The starting design is a 122-residue nanobody with no well-defined position on its target, a dienelactone hydrolase domain-containing protein from Agaricomycetes. All structures and binding effects here are computed predictions, not experimental findings.

Target sequence: MRKNIKHTWSGYCFGAPFVMDLCAAGSVVAGALAHPAFIDESHFEKLEGPLLLSCPEDDFTFPHAARRRAEDIMVSRKCTYYFQVFSGVKHGFAVRGDPDIETERWAKEESARGIKEWFDRFTA

Starting nanobody: QVQLVETGGGLVQAGGSLRLSCAASGNIDSFLAVGWYRQAPGKQRELVAAIFRDGDLEYADSVQGRFTISRDNAKNAVYLQMNSLTPEDTAVYFCNARRHRDDPGLSVEEYWGQGTQVTVSS

Modelled complex:
Amino acid sequence: MRKNIKHTWSGYCFGAPFVMDLCAAGSVVAGALAHPAFIDESHFEKLEGPLLLSCPEDDFTFPHAARRRAEDIMVSRKCTYYFQVFSGVKHGFAVRGDPDIETERWAKEESARGIKEWFDRFTA
Amino acid sequence: QVQLVETGGGLVQAGGSLRLSCAASGNIDSFLAVGWYRQAPGKQRELVAAIFRDGDLEYADSVQGRFTISRDNAKNAVYLQMNSLTPEDTAVYFCNARRHRDDPGLSVEEYWGQGTQVTVSS
Repeated sequence: MRKNIKHTWSGYCFGAPFVMDLCAAGSVVAGALAHPAFIDESHFEKLEGPLLLSCPEDDFTFPHAARRRAEDIMVSRKCTYYFQVFSGVKHGFAVRGDPDIETERWAKEESARGIKEWFDRFTA
Repeated sequence: QVQLVETGGGLVQAGGSLRLSCAASGNIDSFLAVGWYRQAPGKQRELVAAIFRDGDLEYADSVQGRFTISRDNAKNAVYLQMNSLTPEDTAVYFCNARRHRDDPGLSVEEYWGQGTQVTVSS
């Protein structure tokens, strides 16, 4: 039956609002973001379904205060979420992390592993 | 309060080039990102390219390798160099800028220009 297909989607940087819109519409069984940009409170207020956020400590597009506010909203709405925050890395780490720098290599690899495991959880 | 003005649109033959400019009335350094969106008739507005305050660049897959975004802080402007144009690039191109409000938190101010028409003839 064609209705058995489960869709997941990840969004890096400017792709984050698209993933949030898919989640809000119920179009995916799980979403994931990495160093998201261009998202605001309304995206979290409309969030449906599971969301992973993979974030660097230092991200001017989604800074510490924004992360705290996003978590507050998700907690109050009882959302299903997984919030990773990697110290010592900055915006772009999941794509442009330098493999010759241990902290950046580890965070990039762990972010990718986490997203895969998140999607495996909701598509198994 | 912030004004964005696009220039450089026009009619060009397929395979040709155009350079769009976005001049800002405010300090362009204050924005998280400045970028270009486009909207073709009957389609939704889509991101074309963005340049972030830290210099990071993002491009839509459909324009990667053909378009180049750049910033000149001294001129308070952002540019989009469009090469190898095809009729599918025909659209109104809008400059967009985003920044955090002065108070901390999950809140982004967004500004749009009026748009400039780009038409690519076959």

Residues are numbered sequentially along each chain, not by an antibody scheme. Each new design is made from, and compared with, the best one so far, called the working design.

The first design makes the replacement Y59D in the binder's CDR2 loop, and relative to the start it is predicted to bind about the same. Trading an aromatic ring for a short acid is a big chemical change, but neither version settles on the target, so there are no reliable contacts to compare. Y59 stays.

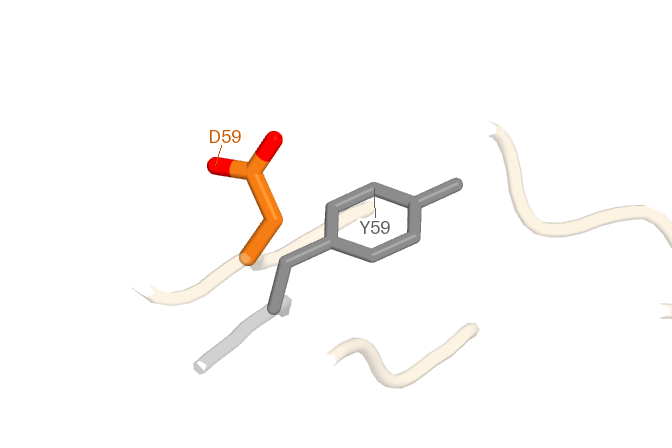
Y59D, with the old side chain gray and the new one orange; target residues are blue in close-ups, though none is near enough to appear here. The close-ups each come from a single predicted structure, whose polar contacts are dashed; only those that persist from model to model count as bonds in the text.

The binder bearing E58Y, one position earlier, is expected to stick less well than the working design. It gives up a negative charge for a bulky ring and still lacks a definite position, so contacts cannot explain the loss.

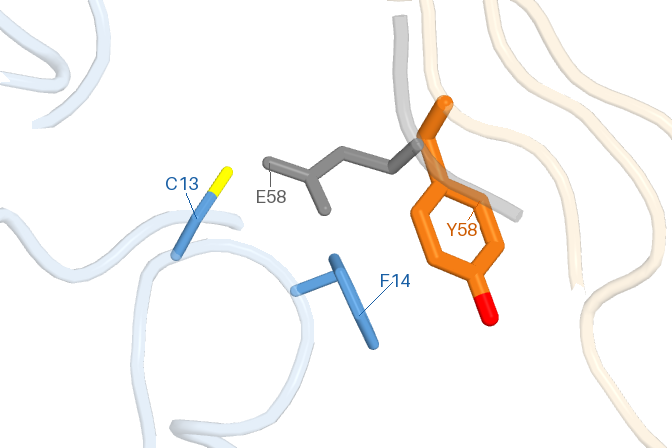
E58Y beside target residues C13 and F14.

With F52V and D54M in CDR2 and R98M in CDR3, predicted binding is diminished. The design loses a ring and two charges, all in favor of nonpolar side chains. Its placement remains uncertain, and no one replacement can be blamed.

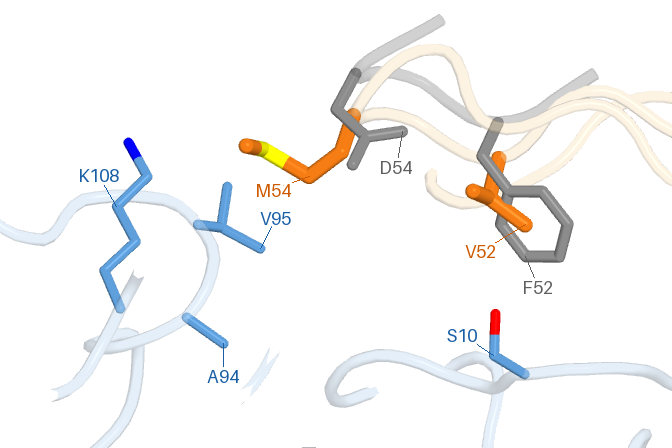
F52V and D54M near target S10, A94, V95 and K108, with the old binder laid onto the new pose.

F52V on its own gives lower computed affinity than the working design. Neither version offers dependable contacts, but valine is also hydrophobic, which suggests that the size or flat shape of phenylalanine matters. The start remains the working design.

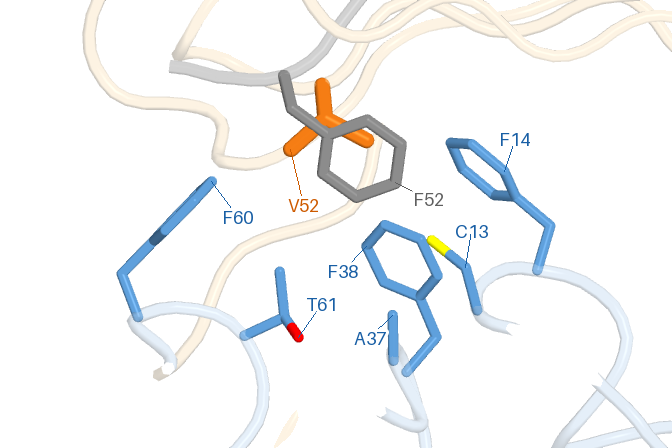
F52V among target C13, F14, A37, F38, F60 and T61.

For the design with R53H and D56E in CDR2 and R98K and L106S in CDR3, predicted affinity rises. The nanobody now takes up a definite position. Its E56 forms a salt bridge with target R96, and its K98 lies against target F38, plausibly using the hydrocarbon part of the lysine. Binder S106 only grazes target D40, and H53 makes no consistent contact. The credit cannot be divided, and all four replacements enter the working design.

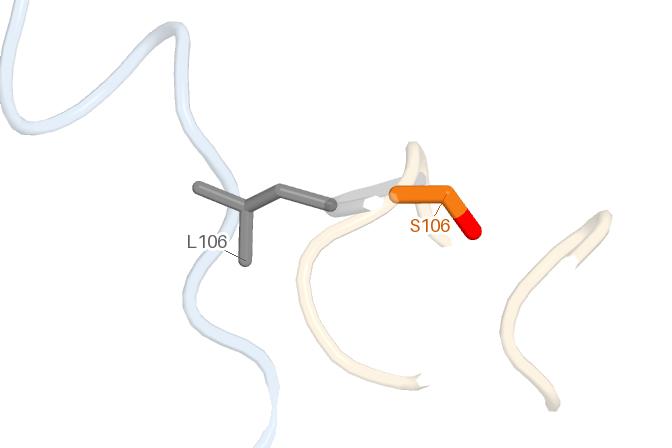
L106S, with the old binder laid onto the new pose and no target residue near enough to draw.

The replacement S106L, which restores the original leucine, is predicted to be strongly unfavorable for binding. The serine hardly meets target D40, yet with leucine the whole nanobody loses its defined position. So light a contact does not explain so large an effect. Serine may suit the shape of CDR3 in this particular sequence, and it stays.

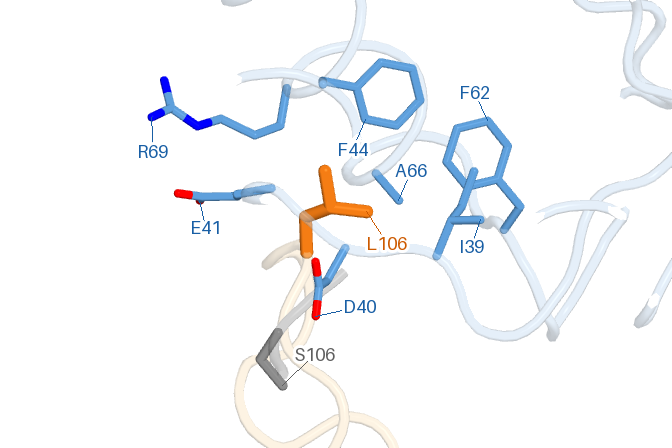
S106L with target I39, D40, E41, F44, F62, A66 and R69.

Relative to the working design, the combination of H53R and E56S in CDR2 with P104I in CDR3 is predicted to bind better. Binder R53 rests on target F60, where histidine had no steady partner, while S56 gives up the salt bridge to target R96. Binder P104 lay against target P63; I104 instead meets target A65 and makes a backbone hydrogen bond with target A66. Unlike proline, isoleucine has a backbone NH to donate, which may help.

Elsewhere, binder H100 gains a hydrogen bond to the backbone of target T61 and contact with T61 and P63. Binder A50 and F52 leave target F14, and binder G105 loses its backbone bond to target E41. The three replacements are carried forward together, their separate contributions unknown.

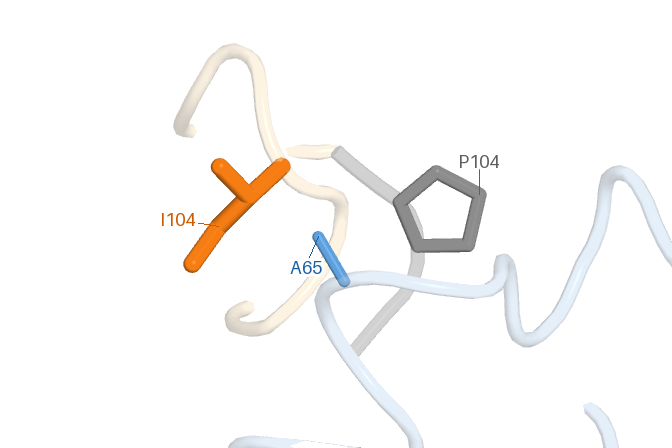
P104I next to target A65, with the old binder laid onto the new pose.

The binder bearing A33L in CDR1, S56N in CDR2, and G105D and S107T in CDR3 is expected to stick far less well. A33 sat against target F38, while the other three positions only brushed the target. Afterward there is no clear binding position. Leucine may be too large for the space beside F38, or the loop may need glycine's flexibility, but this design cannot separate those ideas.

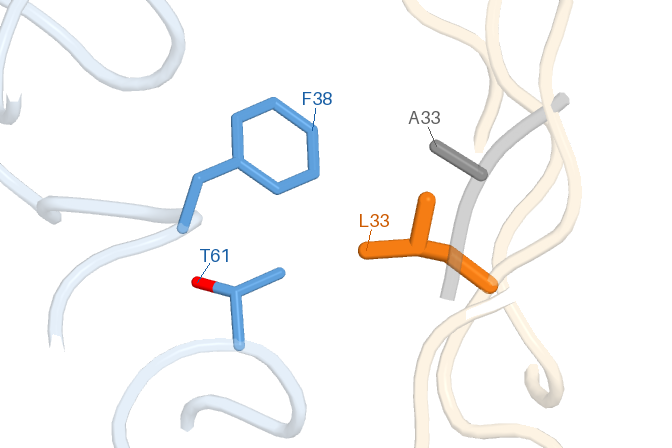
A33L beside target F38 and T61.

With D54L alone in CDR2, modelled binding is diminished. Leucine touches target F60, as aspartate did, but binder R53 loses that ring, H100 loses target P63, and I104 loses its backbone bond to target A66. A greasy side chain can look like the natural partner for phenylalanine, yet aspartate may be better at supporting the local loop shape or facing water. D54 stays.

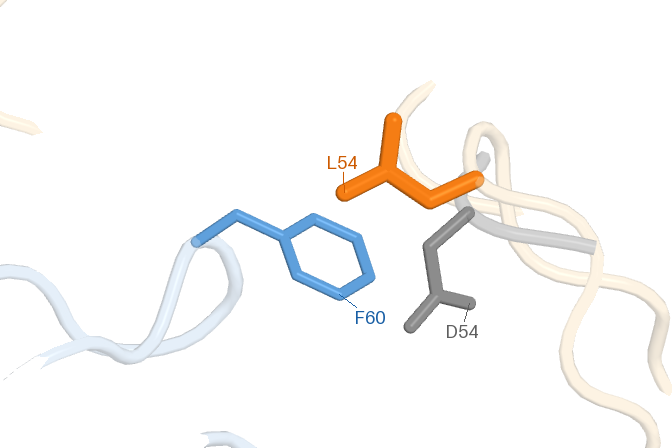
D54L next to target F60.

The F52H design has far lower predicted affinity than the working design. Binder F52 nestles among target C13, A37, F38, F60 and T61, and with histidine the nanobody no longer settles in place. Histidine keeps a flat ring but is smaller and more polar, probably a poor match for this largely nonpolar patch.

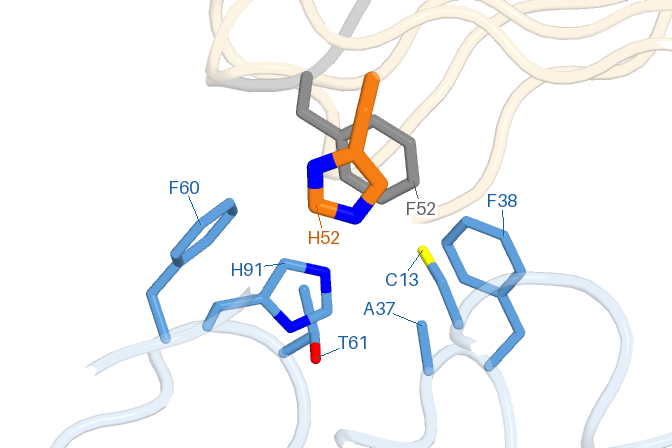
F52H among target C13, A37, F38, F60, T61 and H91.

For the design combining F52I and S56W in CDR2 with V108K in CDR3, computed affinity falls steeply, and the binding position becomes uncertain. It removes the ring from that same patch, adds bulk where serine skimmed target R96, and puts a charge where valine lay against target F38. Any of these could contribute, and none is kept.

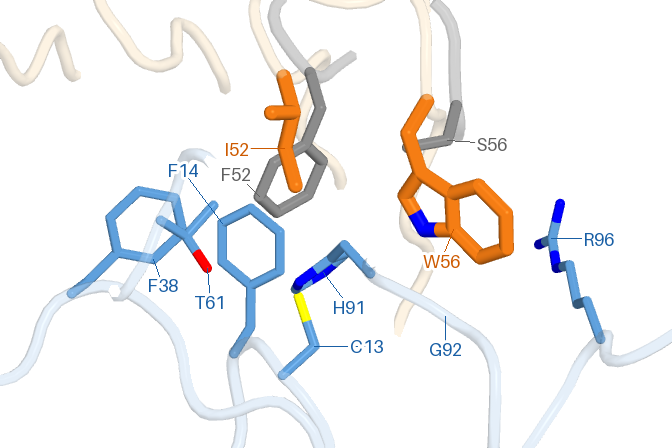
F52I and S56W with target C13, F14, F38, T61, H91, G92 and R96.

S106L, made in the current working design, is predicted to be favorable for binding. Here binder S106 touches target E41 and A66 and hydrogen bonds to E41. Leucine keeps the backbone-to-backbone bond with E41 and fills a pocket lined by target I39, D40, E41, F44, F62, A66, R69 and A70. Burying it there plausibly outweighs the loss of serine's hydroxyl.

Around it, binder F52 regains target F14, I104 reaches target R69, and H100 moves its hydrogen bond from the backbone of target T61 to that of F60. Binder E58 loses contact with target C13 and a salt bridge to R96. L106 joins the working design. The same replacement was strongly disfavored earlier, and the two backgrounds differ only by H53R, E56S and P104I, so one or more of those presumably lets leucine use the pocket.

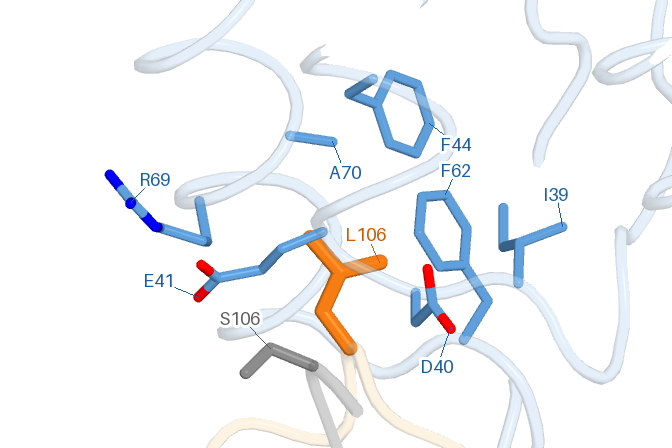
S106L with target I39, D40, E41, F44, F62, R69 and A70.

Relative to this working design, D54V is predicted to bind far worse. Valine still meets target F60. Binder H100 loses its hydrogen bond to the F60 backbone, but binder L32 gains target T61, and E58 recovers target C13 and the R96 salt bridge. These contacts do not account for the size of the drop. As with leucine, a nonpolar side chain seems a poor substitute for aspartate here.

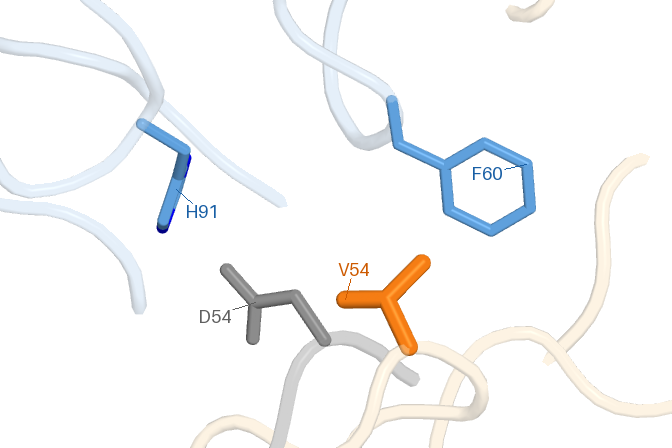
D54V beside target F60 and H91.

The binder bearing S56A, I104Y, G105R and L106T is expected to hold the target far more weakly, and it sits differently. A56, like serine, only skims target R96. Binder Y104 keeps target A65 but loses R69 and the bond to A66, while T106 retains only target E41 from the leucine's pocket.

Binder R105 gains hydrogen bonds to the backbones of target E41, F60 and T61 and lies against P63 and A66. However, binder R53 leaves target F60, and H100 loses its hold on F60 and T61. The emptied pocket is a plausible cause, though it is not isolated.

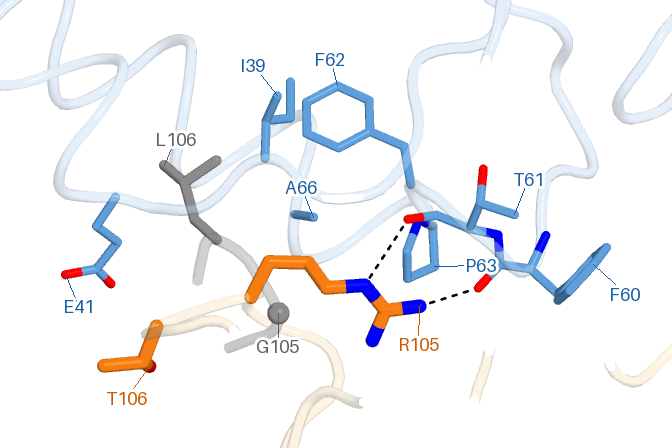
L106T and G105R with target I39, E41, F60, T61, F62, P63 and A66, the old binder laid onto the new pose.

With S56R, G105I and L106H, predicted binding is greatly diminished, and no dependable placement remains. Arginine brings a positive charge to a position near target R96, isoleucine adds bulk where glycine passed close to target T61, P63 and A66, and histidine is more polar than the buried leucine. Each is a possible cost, and the working design is unchanged.

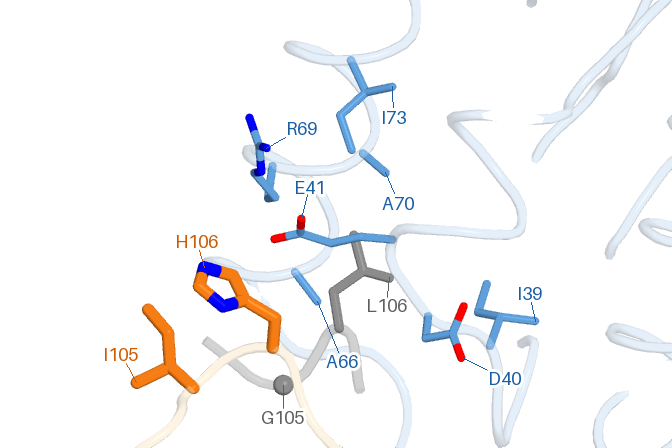
L106H and G105I laid onto the earlier design's pose, with target I39, D40, E41, A66, R69, A70 and I73.

The design with D54E, S107E and V108I has lower computed affinity than the working design. Binder E54 and I108 preserve the contacts with target F60 and F38, respectively. But where S107 brushed target I39 and D40, E107 puts a negative charge near target E41. Binder L106 also loses target I39 and F44, and the H100 hydrogen bond shifts from target F60 to T61. Repulsion may be loosening the neighboring leucine, though the other replacements could share the blame.

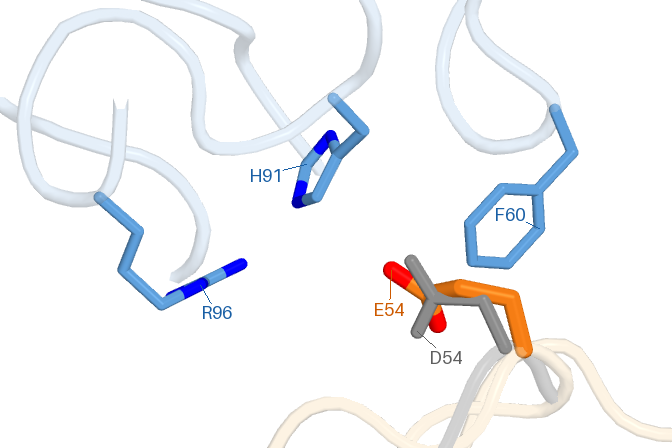
D54E near target F60, H91 and R96.

For the design with F52I, R53E and G105E, predicted affinity falls sharply. Binder F52 lay among target C13, F14, F38 and F60, R53 rested on F60, and G105 skirted target T61, P63 and A66. With the ring removed, a charge reversed and an acid in place of glycine, the nanobody has no settled position. This agrees with the other replacements of F52 without singling that one out.

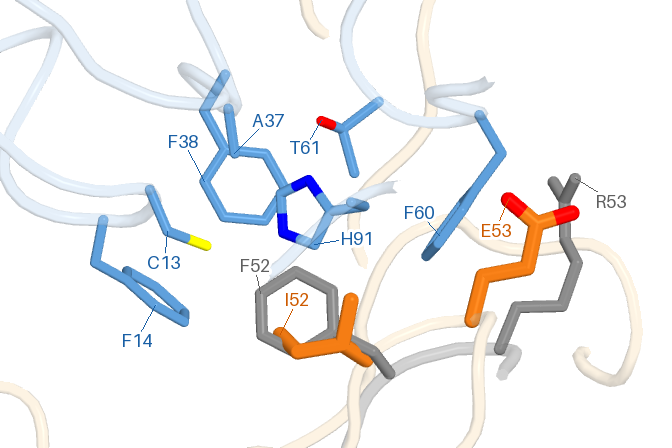
F52I and R53E laid onto the earlier design's pose, with target C13, F14, A37, F38, F60, T61 and H91.

The best design overall is the one produced by the second S106L replacement. It is predicted to bind far better than the start, with moderate confidence in its interface. Because R53 and L106 both returned, it differs from the start only by D56S, R98K and P104I.

Final nanobody: QVQLVETGGGLVQAGGSLRLSCAASGNIDSFLAVGWYRQAPGKQRELVAAIFRDGSLEYADSVQGRFTISRDNAKNAVYLQMNSLTPEDTAVYFCNAKRHRDDIGLSVEEYWGQGTQVTVSS

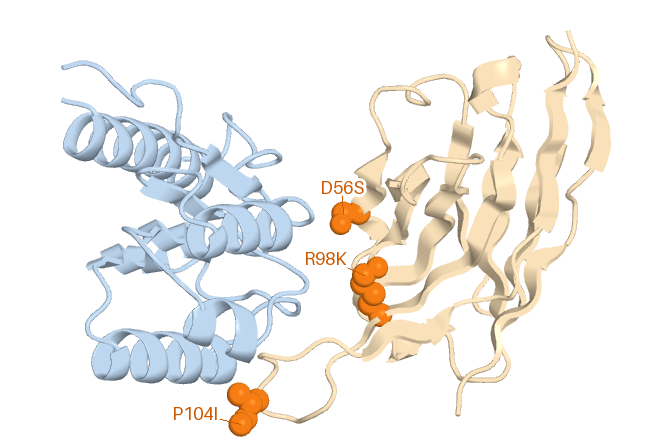
The final complex, with the target pale blue, the binder pale orange and the side chains that differ from the start as orange spheres.

The predictions favor a binder that covers the target's aromatic loop residues F14, F38 and F60. Phenylalanine at binder position 52 touches each of them, and every design that replaces it fares worse. Around it, binder L47, A50 and E58 meet F14; L32, A33, K98 and V108 meet F38; and L32, R53 and D54 meet F60. Small or aliphatic side chains and the stems of charged ones supply this contact, though most are not tested individually.

They also favor a CDR3 that fits against the neighboring helices. Leucine at 106 fills the pocket around target I39, F44, F62 and A70, but is favored over serine only in the background carrying R53, S56 and I104. Backbone hydrogen bonds join binder I104 to target A66 and L106 to target E41, while H100 bonds to the backbone of target F60.

The clearest things to avoid are a smaller or more polar residue at binder position 52 and a nonpolar one in place of D54. On the weaker evidence of combined replacements, the predictions also favor keeping A33 small, G105 as glycine and V108 nonpolar, and keeping negative charge off position 107, beside target E41.